# Swapping side chains on a minibinder for a Yersinia response regulator

The surface this binder covers is a mostly greasy stretch of helices, with phenylalanines and leucines in the middle and a glutamate toward one edge. It belongs to a response regulator transcription factor from Yersinia proxima. Every structure and outcome here is computed rather than measured.

Target sequence: SMSEHSENSINIFILTFNKLLNYSLVEFILNIIPTSDISTMNIKIISKEKVSEIILSLLKSRNKSVIILDFDSLFFPEKLQIIEKLSAASRNFKTIALCNAPEFINFSNLYTSLFDDVLRKNSPLVLFREKILNKINELLNFNTCETEYLPLAHYQFLMLTPKEHVILKKIMSGKNNNDIARDLFISHKTVCTHRSNIYAKFSVKTLAGLYNYLKKESLINTTYFNTSIR

Starting binder, 83 residues: DMEEKKRLEMIQEIFVTLIVLIRNGKPPEEIIEIARLLINEAEKSKSDNFTLSYSGPDGRKVVHISKKELIEKLRKLIKKLQQ

The predicted pose of the binder on its target:
Amino acid sequence: SMSEHSENSINIFILTFNKLLNYSLVEFILNIIPTSDISTMNIKIISKEKVSEIILSLLKSRNKSVIILDFDSLFFPEKLQIIEKLSAASRNFKTIALCNAPEFINFSNLYTSLFDDVLRKNSPLVLFREKILNKINELLNFNTCETEYLPLAHYQFLMLTPKEHVILKKIMSGKNNNDIARDLFISHKTVCTHRSNIYAKFSVKTLAGLYNYLKKESLINTTYFNTSIR
Amino acid sequence: DMEEKKRLEMIQEIFVTLIVLIRNGKPPEEIIEIARLLINEAEKSKSDNFTLSYSGPDGRKVVHISKKELIEKLRKLIKKLQQ
């Protein structure tokens, strides 16, 4: 029906600020789809320059996705975001990292541990075609889909600023805006702004919605994810 | 020095990778490989102390740890995983 997600729909995200690389990848993908087994698929190519934009898109959409990452062009903080937010195995998306830095040669085991596939940027085009189509087919052939989304709330929590974390803690302890403003020495209006940003990041509209969501996702209590390694 | 800055950034990348692999329940062999990579990069560093961060359930966490302690903990982890 028109109200459902298209089962033949796949998003291909391209993360790079290199305009030439982006253009080349878009054109390449558009050229390989008609000559492949997936020619009937609704392929949507989405170019982004920021990691946060891709993460937000993945959180909002449950469409199957391939993410092509220009990893060696990212600044250090963005590399950490990728490692922590996109490296877990997901039945909903696949990652292909593009790397060409000399350090990749020395650390290839690191990157193959993090991503579903890794390509050197100077690889032959036939290899690019093979890897991209392979990841798309892996997503389509997952017929006993235990939809093991990583806990969405985990990614949403990671997107909070340090100030938003502090304010979230106080909200969950039952403090109102006036109490929070007093505790943090900021205006009531500033608290309201932070509260709205928190609600947006968790895709909730009310305090009750936030509380029920985080309680359901068990983010209020620490589990076995402490810093101890046993 | 620019080379040392790159090394410290790589140490941080490997550290958070290790945390993610452990949390995701990856096979011991994979975790050991990354732990050894971290030991190797830590040994090459000119620094005697590291400030490492990672994402926890309550936000970003920071660990201040000496090179000696980091390597010792990693070697203990490897030994435990090989059992």

The binder's first helix lies across target Phe76, Leu80, Ile83 and Leu110, while its second covers Phe107 and Ser113. Its strands hold target Glu84 through a backbone hydrogen bond and a salt bridge. Each mutant is compared with the parent sequence, meaning the best design so far.

## Glu13 to Trp, Asp58 to Val, Lys80 to Phe

Following these swaps, the complex shows severely impaired predicted binding, with no reliable pose. In the parent, binder Glu13 rests on target Phe76 and Ile83, while the other two positions contribute little contact. Tryptophan may be too bulky there, though the swaps can't be separated.

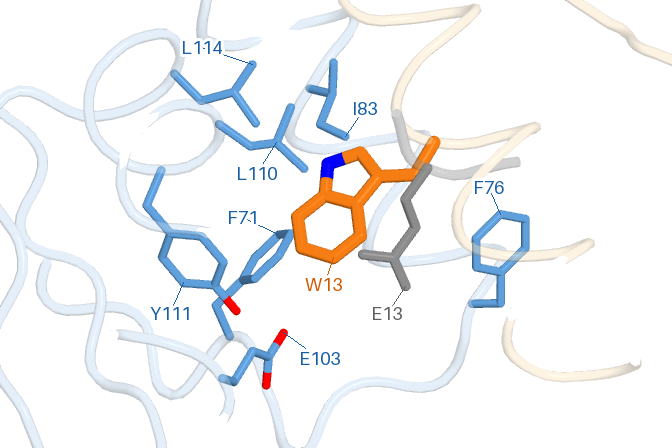
Glu13 to Trp near target Phe76, Ile83 and Leu110, with the old side chain gray, the new one orange and target residues blue. In every panel, a dashed line is a polar contact in that particular model; some don't hold up in repeat predictions, and the text doesn't count them.

## Glu13 to Gly, Ser55 to Asn

The predicted effect of this pair is detrimental. Gly13 only grazes target Phe76, Leu80 and Ile83, while Asn55 still hydrogen bonds to Glu84. Glycine removes the side chain's packing and tends to destabilize helices, so it is the likelier culprit.

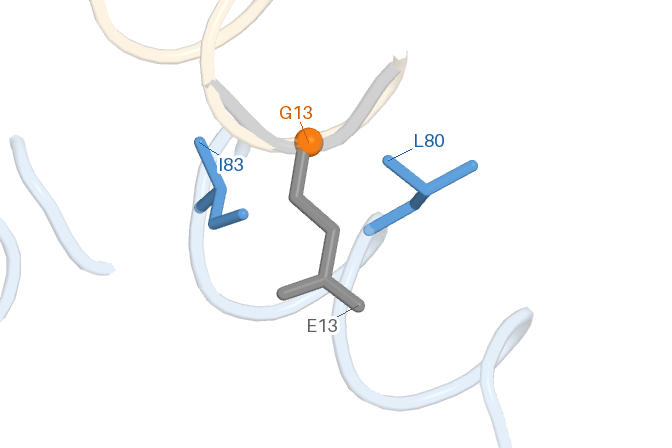
Glu13 to Gly beside target Leu80 and Ile83.

## Val16 to Leu, Leu37 to Met, Tyr54 to Leu

With these swaps, the modelled association seems to hold, and the parent stays. As the pose shifts, Leu16 trades target Ile83 for Leu80, Met37 reaches Leu110 as well as Phe107, and Leu54 gives up the tyrosine's contact with Thr227. Gains and losses may cancel.

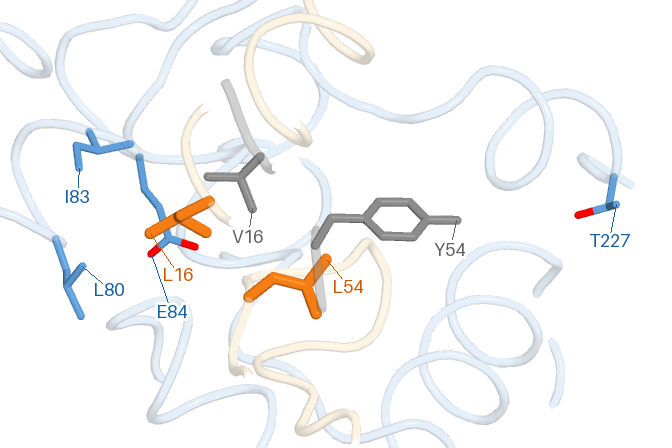
Val16 to Leu and Tyr54 to Leu with target Leu80, Ile83, Glu84 and Thr227.

## Glu9 to Lys, Val16 to Glu, Glu41 to Gln

This mutant looks like a much worse binder than the parent, and the prediction finds no convincing pose. Binder Glu9 and Glu41 ordinarily lean on target Phe76 and Phe107. I most suspect Glu16, which puts a negative charge where valine meets target Ile83 and the acidic Glu84.

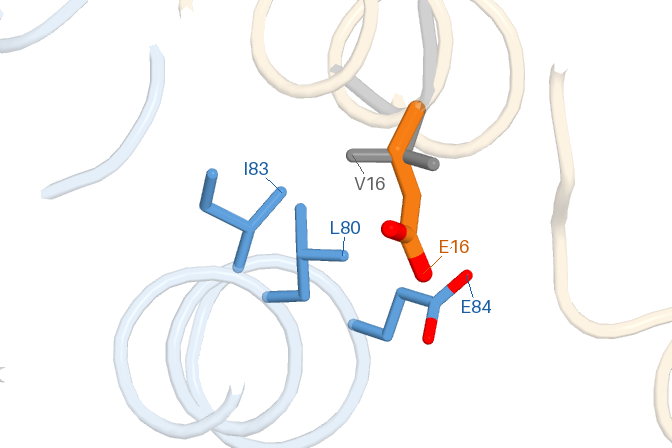
Val16 to Glu near target Leu80, Ile83 and Glu84.

## Glu13 to Asp, Lys80 to Leu

Given these swaps, the mutant is expected to fall far short of the parent, with no dependable docking. Binder Lys80 has no lasting contact to lose. Aspartate keeps the charge at position 13 but shortens the carbon stem, which probably suits target Phe76 and Ile83 poorly.

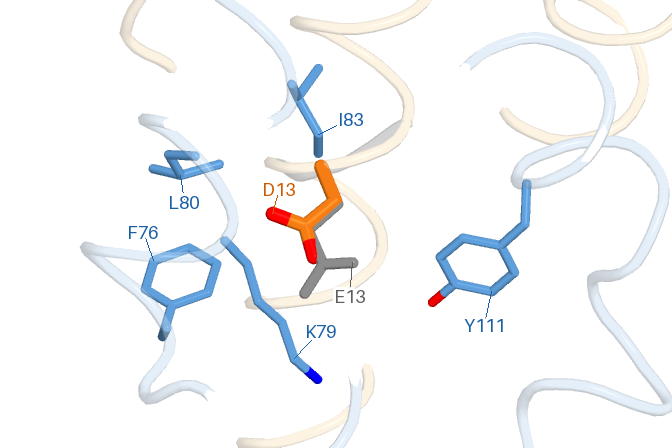
Glu13 to Asp among target Phe76, Lys79, Leu80 and Ile83.

## Thr17 to Tyr, Ile34 to Ser, Asp58 to Asn

Following these swaps, predicted binding is badly impaired and the pose becomes uncertain. Binder Thr17 and Ile34 both cover target Leu110, and also reach Leu114 and Ser113 respectively. Tyrosine could crowd this patch while serine leaves part of it bare.

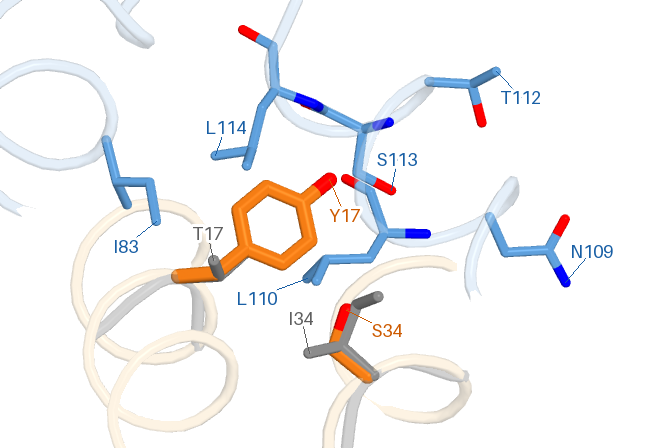
Thr17 to Tyr and Ile34 to Ser around target Leu110, Ser113 and Leu114.

## Arg23 to Met, Lys80 to Tyr

The computed effect on binding is unfavorable. The pose moves, but neither position touches the target consistently before or after, so the contacts don't explain the loss.

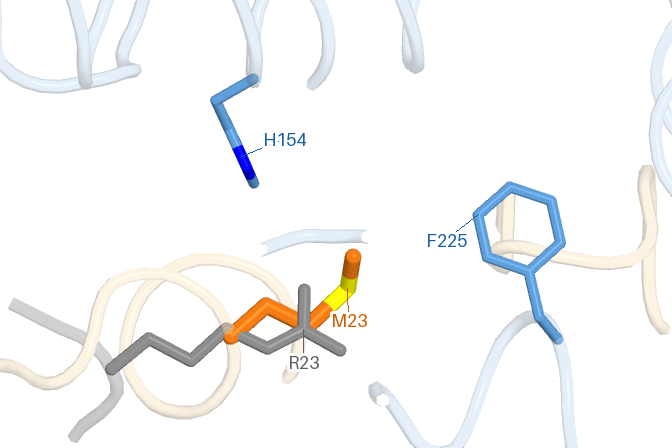
Arg23 to Met with target His154 and Phe225.

## Glu9 to Ile, Arg60 to Lys

With this pair, the predicted association deteriorates sharply, leaving no trustworthy pose. In the parent, Glu9 lies against target Phe76 and Arg60 forms the salt bridge to Glu84. Lysine keeps the charge but lacks arginine's forked hydrogen-bonding group. Either swap could be responsible.

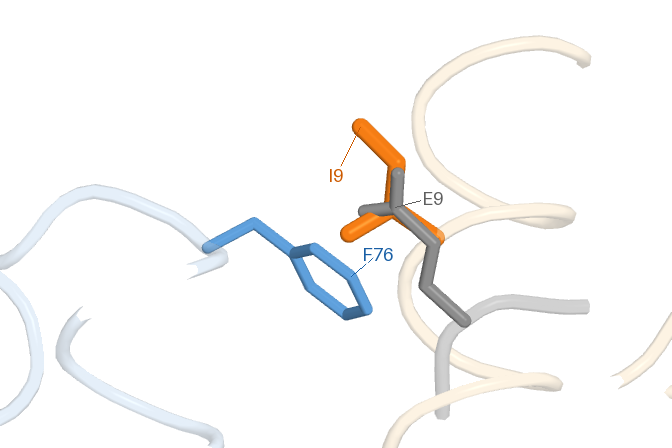
Glu9 to Ile beside target Phe76.

## Glu13 to Ile, Leu21 to Asn, Ser55 to Ala

This mutant is predicted to be a much better binder, and it becomes the parent sequence. In a shifted pose, Ile13 sits against target Phe76 and Lys79. Asn21 hydrogen bonds to Ser113, which leucine merely leaned on. Ala55 keeps the backbone hydrogen bond to Glu84 and now also nestles against that residue.

Each change makes chemical sense: a charge leaves a greasy patch, an amide meets a hydroxyl, and a methyl fits beside the glutamate. None is tested alone, so the credit goes to the set.

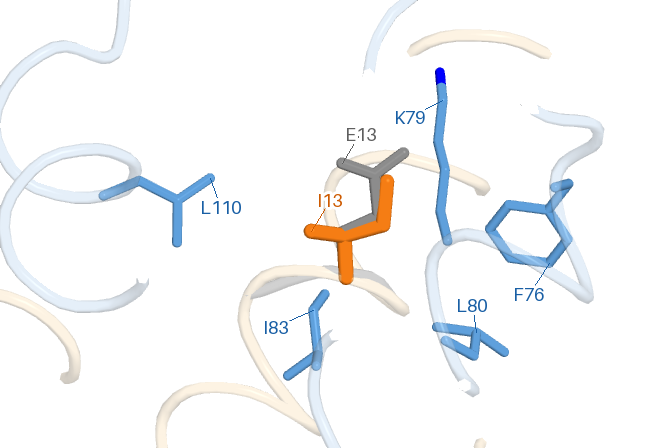
Glu13 to Ile among target Phe76, Lys79, Leu80, Ile83 and Leu110.

## Ile13 to Ala, Asn24 to Leu, Glu33 to Arg

Given these swaps, binding is expected to fall well below the new parent's. Ala13 only brushes the hydrophobic patch, and Leu24 loses asparagine's hydrogen bond to the backbone of target Ser87. Arg33 bonds to the Asn109 backbone and to Ser113, but that apparently doesn't compensate. As with glycine, position 13 seems underfilled.

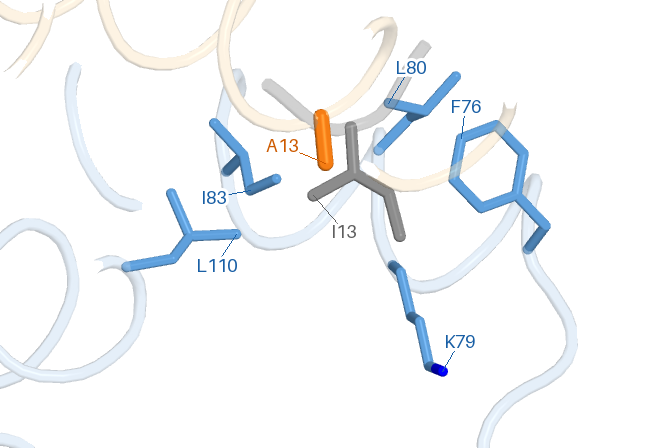
Ile13 to Ala among target Phe76, Lys79, Leu80, Ile83 and Leu110.

## Thr17 to Phe, Ala55 to Lys

Following this pair, the complex shows greatly impaired computed binding. Phe17 reaches target Ile83, Ser87, Ser113 and Leu114, but the pose shifts and binder Val16 and Val20 come off Ile83. Lys55 loses the backbone hydrogen bond to Glu84 despite its complementary charge. The larger side chains may be wedging the surfaces apart.

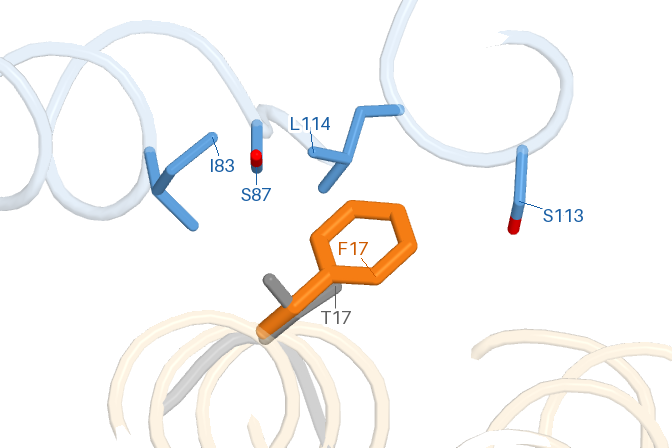
Thr17 to Phe with target Ile83, Ser87, Ser113 and Leu114.

## Ile14 to Val, Lys80 to Glu

The predicted effect is neutral, so neither swap is kept. Val14 covers target Leu110 as isoleucine does. Binder position 80 goes from skimming target Leu158 to packing and hydrogen bonding with Tyr224, without any net benefit.

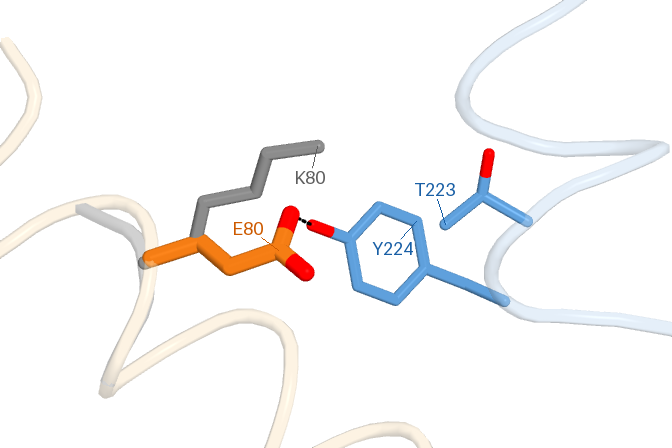
Lys80 to Glu near target Thr223 and Tyr224.

## Glu30 to Gln, Gly56 to Ser

With these swaps, the modelled association seems to improve, and both are carried forward. Neither old residue has a stable contact, whereas Gln30 rests on target Ser113 and Ser56 grazes Gln156. The pose also shifts, bringing binder Ile19 and Tyr54 onto target Ile220, and binder Arg23 into a salt bridge with Glu217. Much of the gain may come from that repositioning.

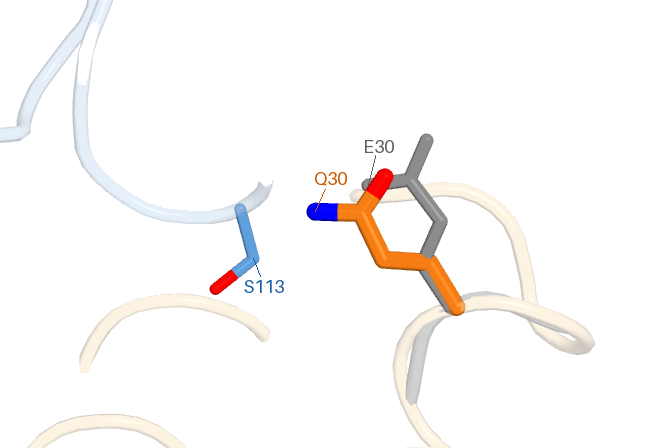
Glu30 to Gln beside target Ser113.

## Ala55 to Ser, Val63 to Leu

This mutant looks like a worse binder than the parent in the prediction. Ser55 keeps its hold on target Glu84 but loses alanine's contact with Phe157, while Leu63 picks up Ile229. The pose moves, and the Ile19–Ile220 and Arg23–Glu217 pairings with the target disappear. A methyl probably suits the Phe157 ring better than a hydroxyl does, though Leu63 could also cause the shift.

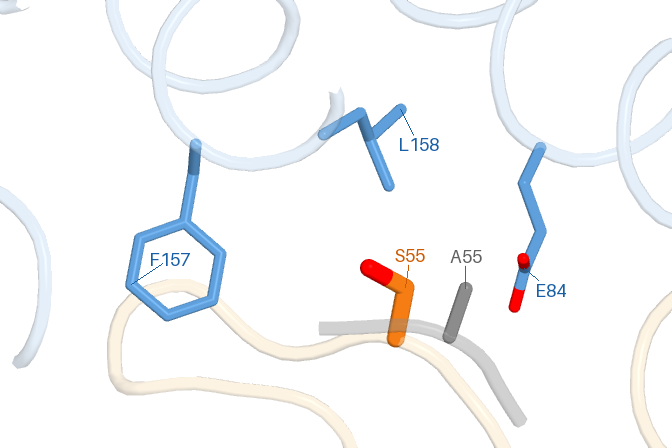
Ala55 to Ser with target Glu84, Phe157 and Leu158.

## Glu9 to Ile, Gly59 to Val, Glu69 to Asn

Given these swaps, the mutant is expected to fall far behind the parent, with no credible pose. In the parent, Gly59 only skims target Met159, and Glu69 has no regular partner. Valine may strain the loop. Still, every mutant that replaces binder Glu9 loses its pose, so its contact with target Phe76 may matter.

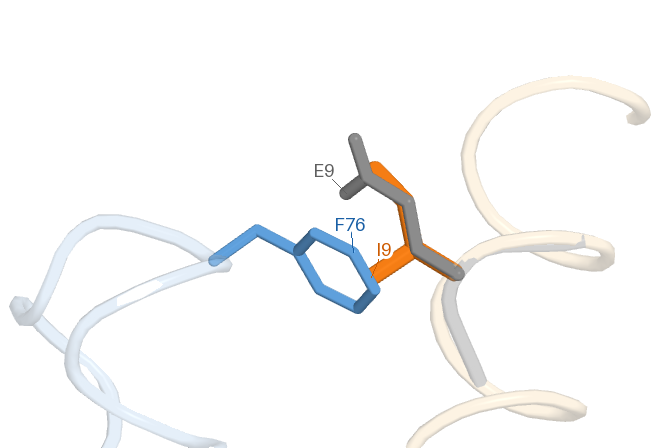
Glu9 to Ile next to target Phe76.

## What this target wants from a binder

The best design carries Glu13 to Ile, Leu21 to Asn, Glu30 to Gln, Ser55 to Ala and Gly56 to Ser. It has a confidently modelled interface and is predicted to bind far better than the start.

Final binder: DMEEKKRLEMIQIIFVTLIVNIRNGKPPEQIIEIARLLINEAEKSKSDNFTLSYASPDGRKVVHISKKELIEKLRKLIKKLQQ

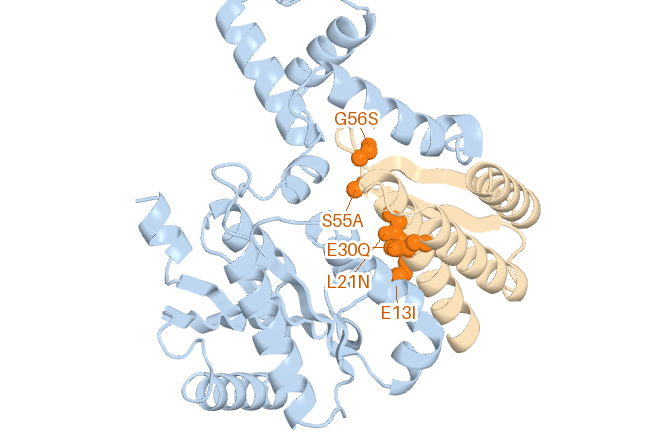
The final complex, with the target pale blue, the binder pale orange and side chains that differ from the start as orange spheres.

The predictions favor modestly sized side chains along the binder's first helix: Ile13 and Val16 over target Phe76, Leu80 and Ile83, and Ile14 and Thr17 over Leu110. Binder Ile34 and Leu37 extend this cover to Phe107. Around target Ser113, they favor the neutral amides Asn21 and Gln30.

At target Glu84, the favored arrangement is a small Ala55 making a backbone hydrogen bond, with Arg60 supplying the salt bridge. The final model also engages the target's C-terminal region: binder Ile19, Ile22 and Tyr54 cover Ile220, Arg23 pairs with Glu217, and the third helix lies on Leu219, Tyr224 and Phe225.

Since swaps always come in groups, the warnings are tentative. The predictions disfavor tiny residues, aspartate or tryptophan at binder position 13, an acid at 16, aromatics at 17, lysine at 55, and replacing Glu9.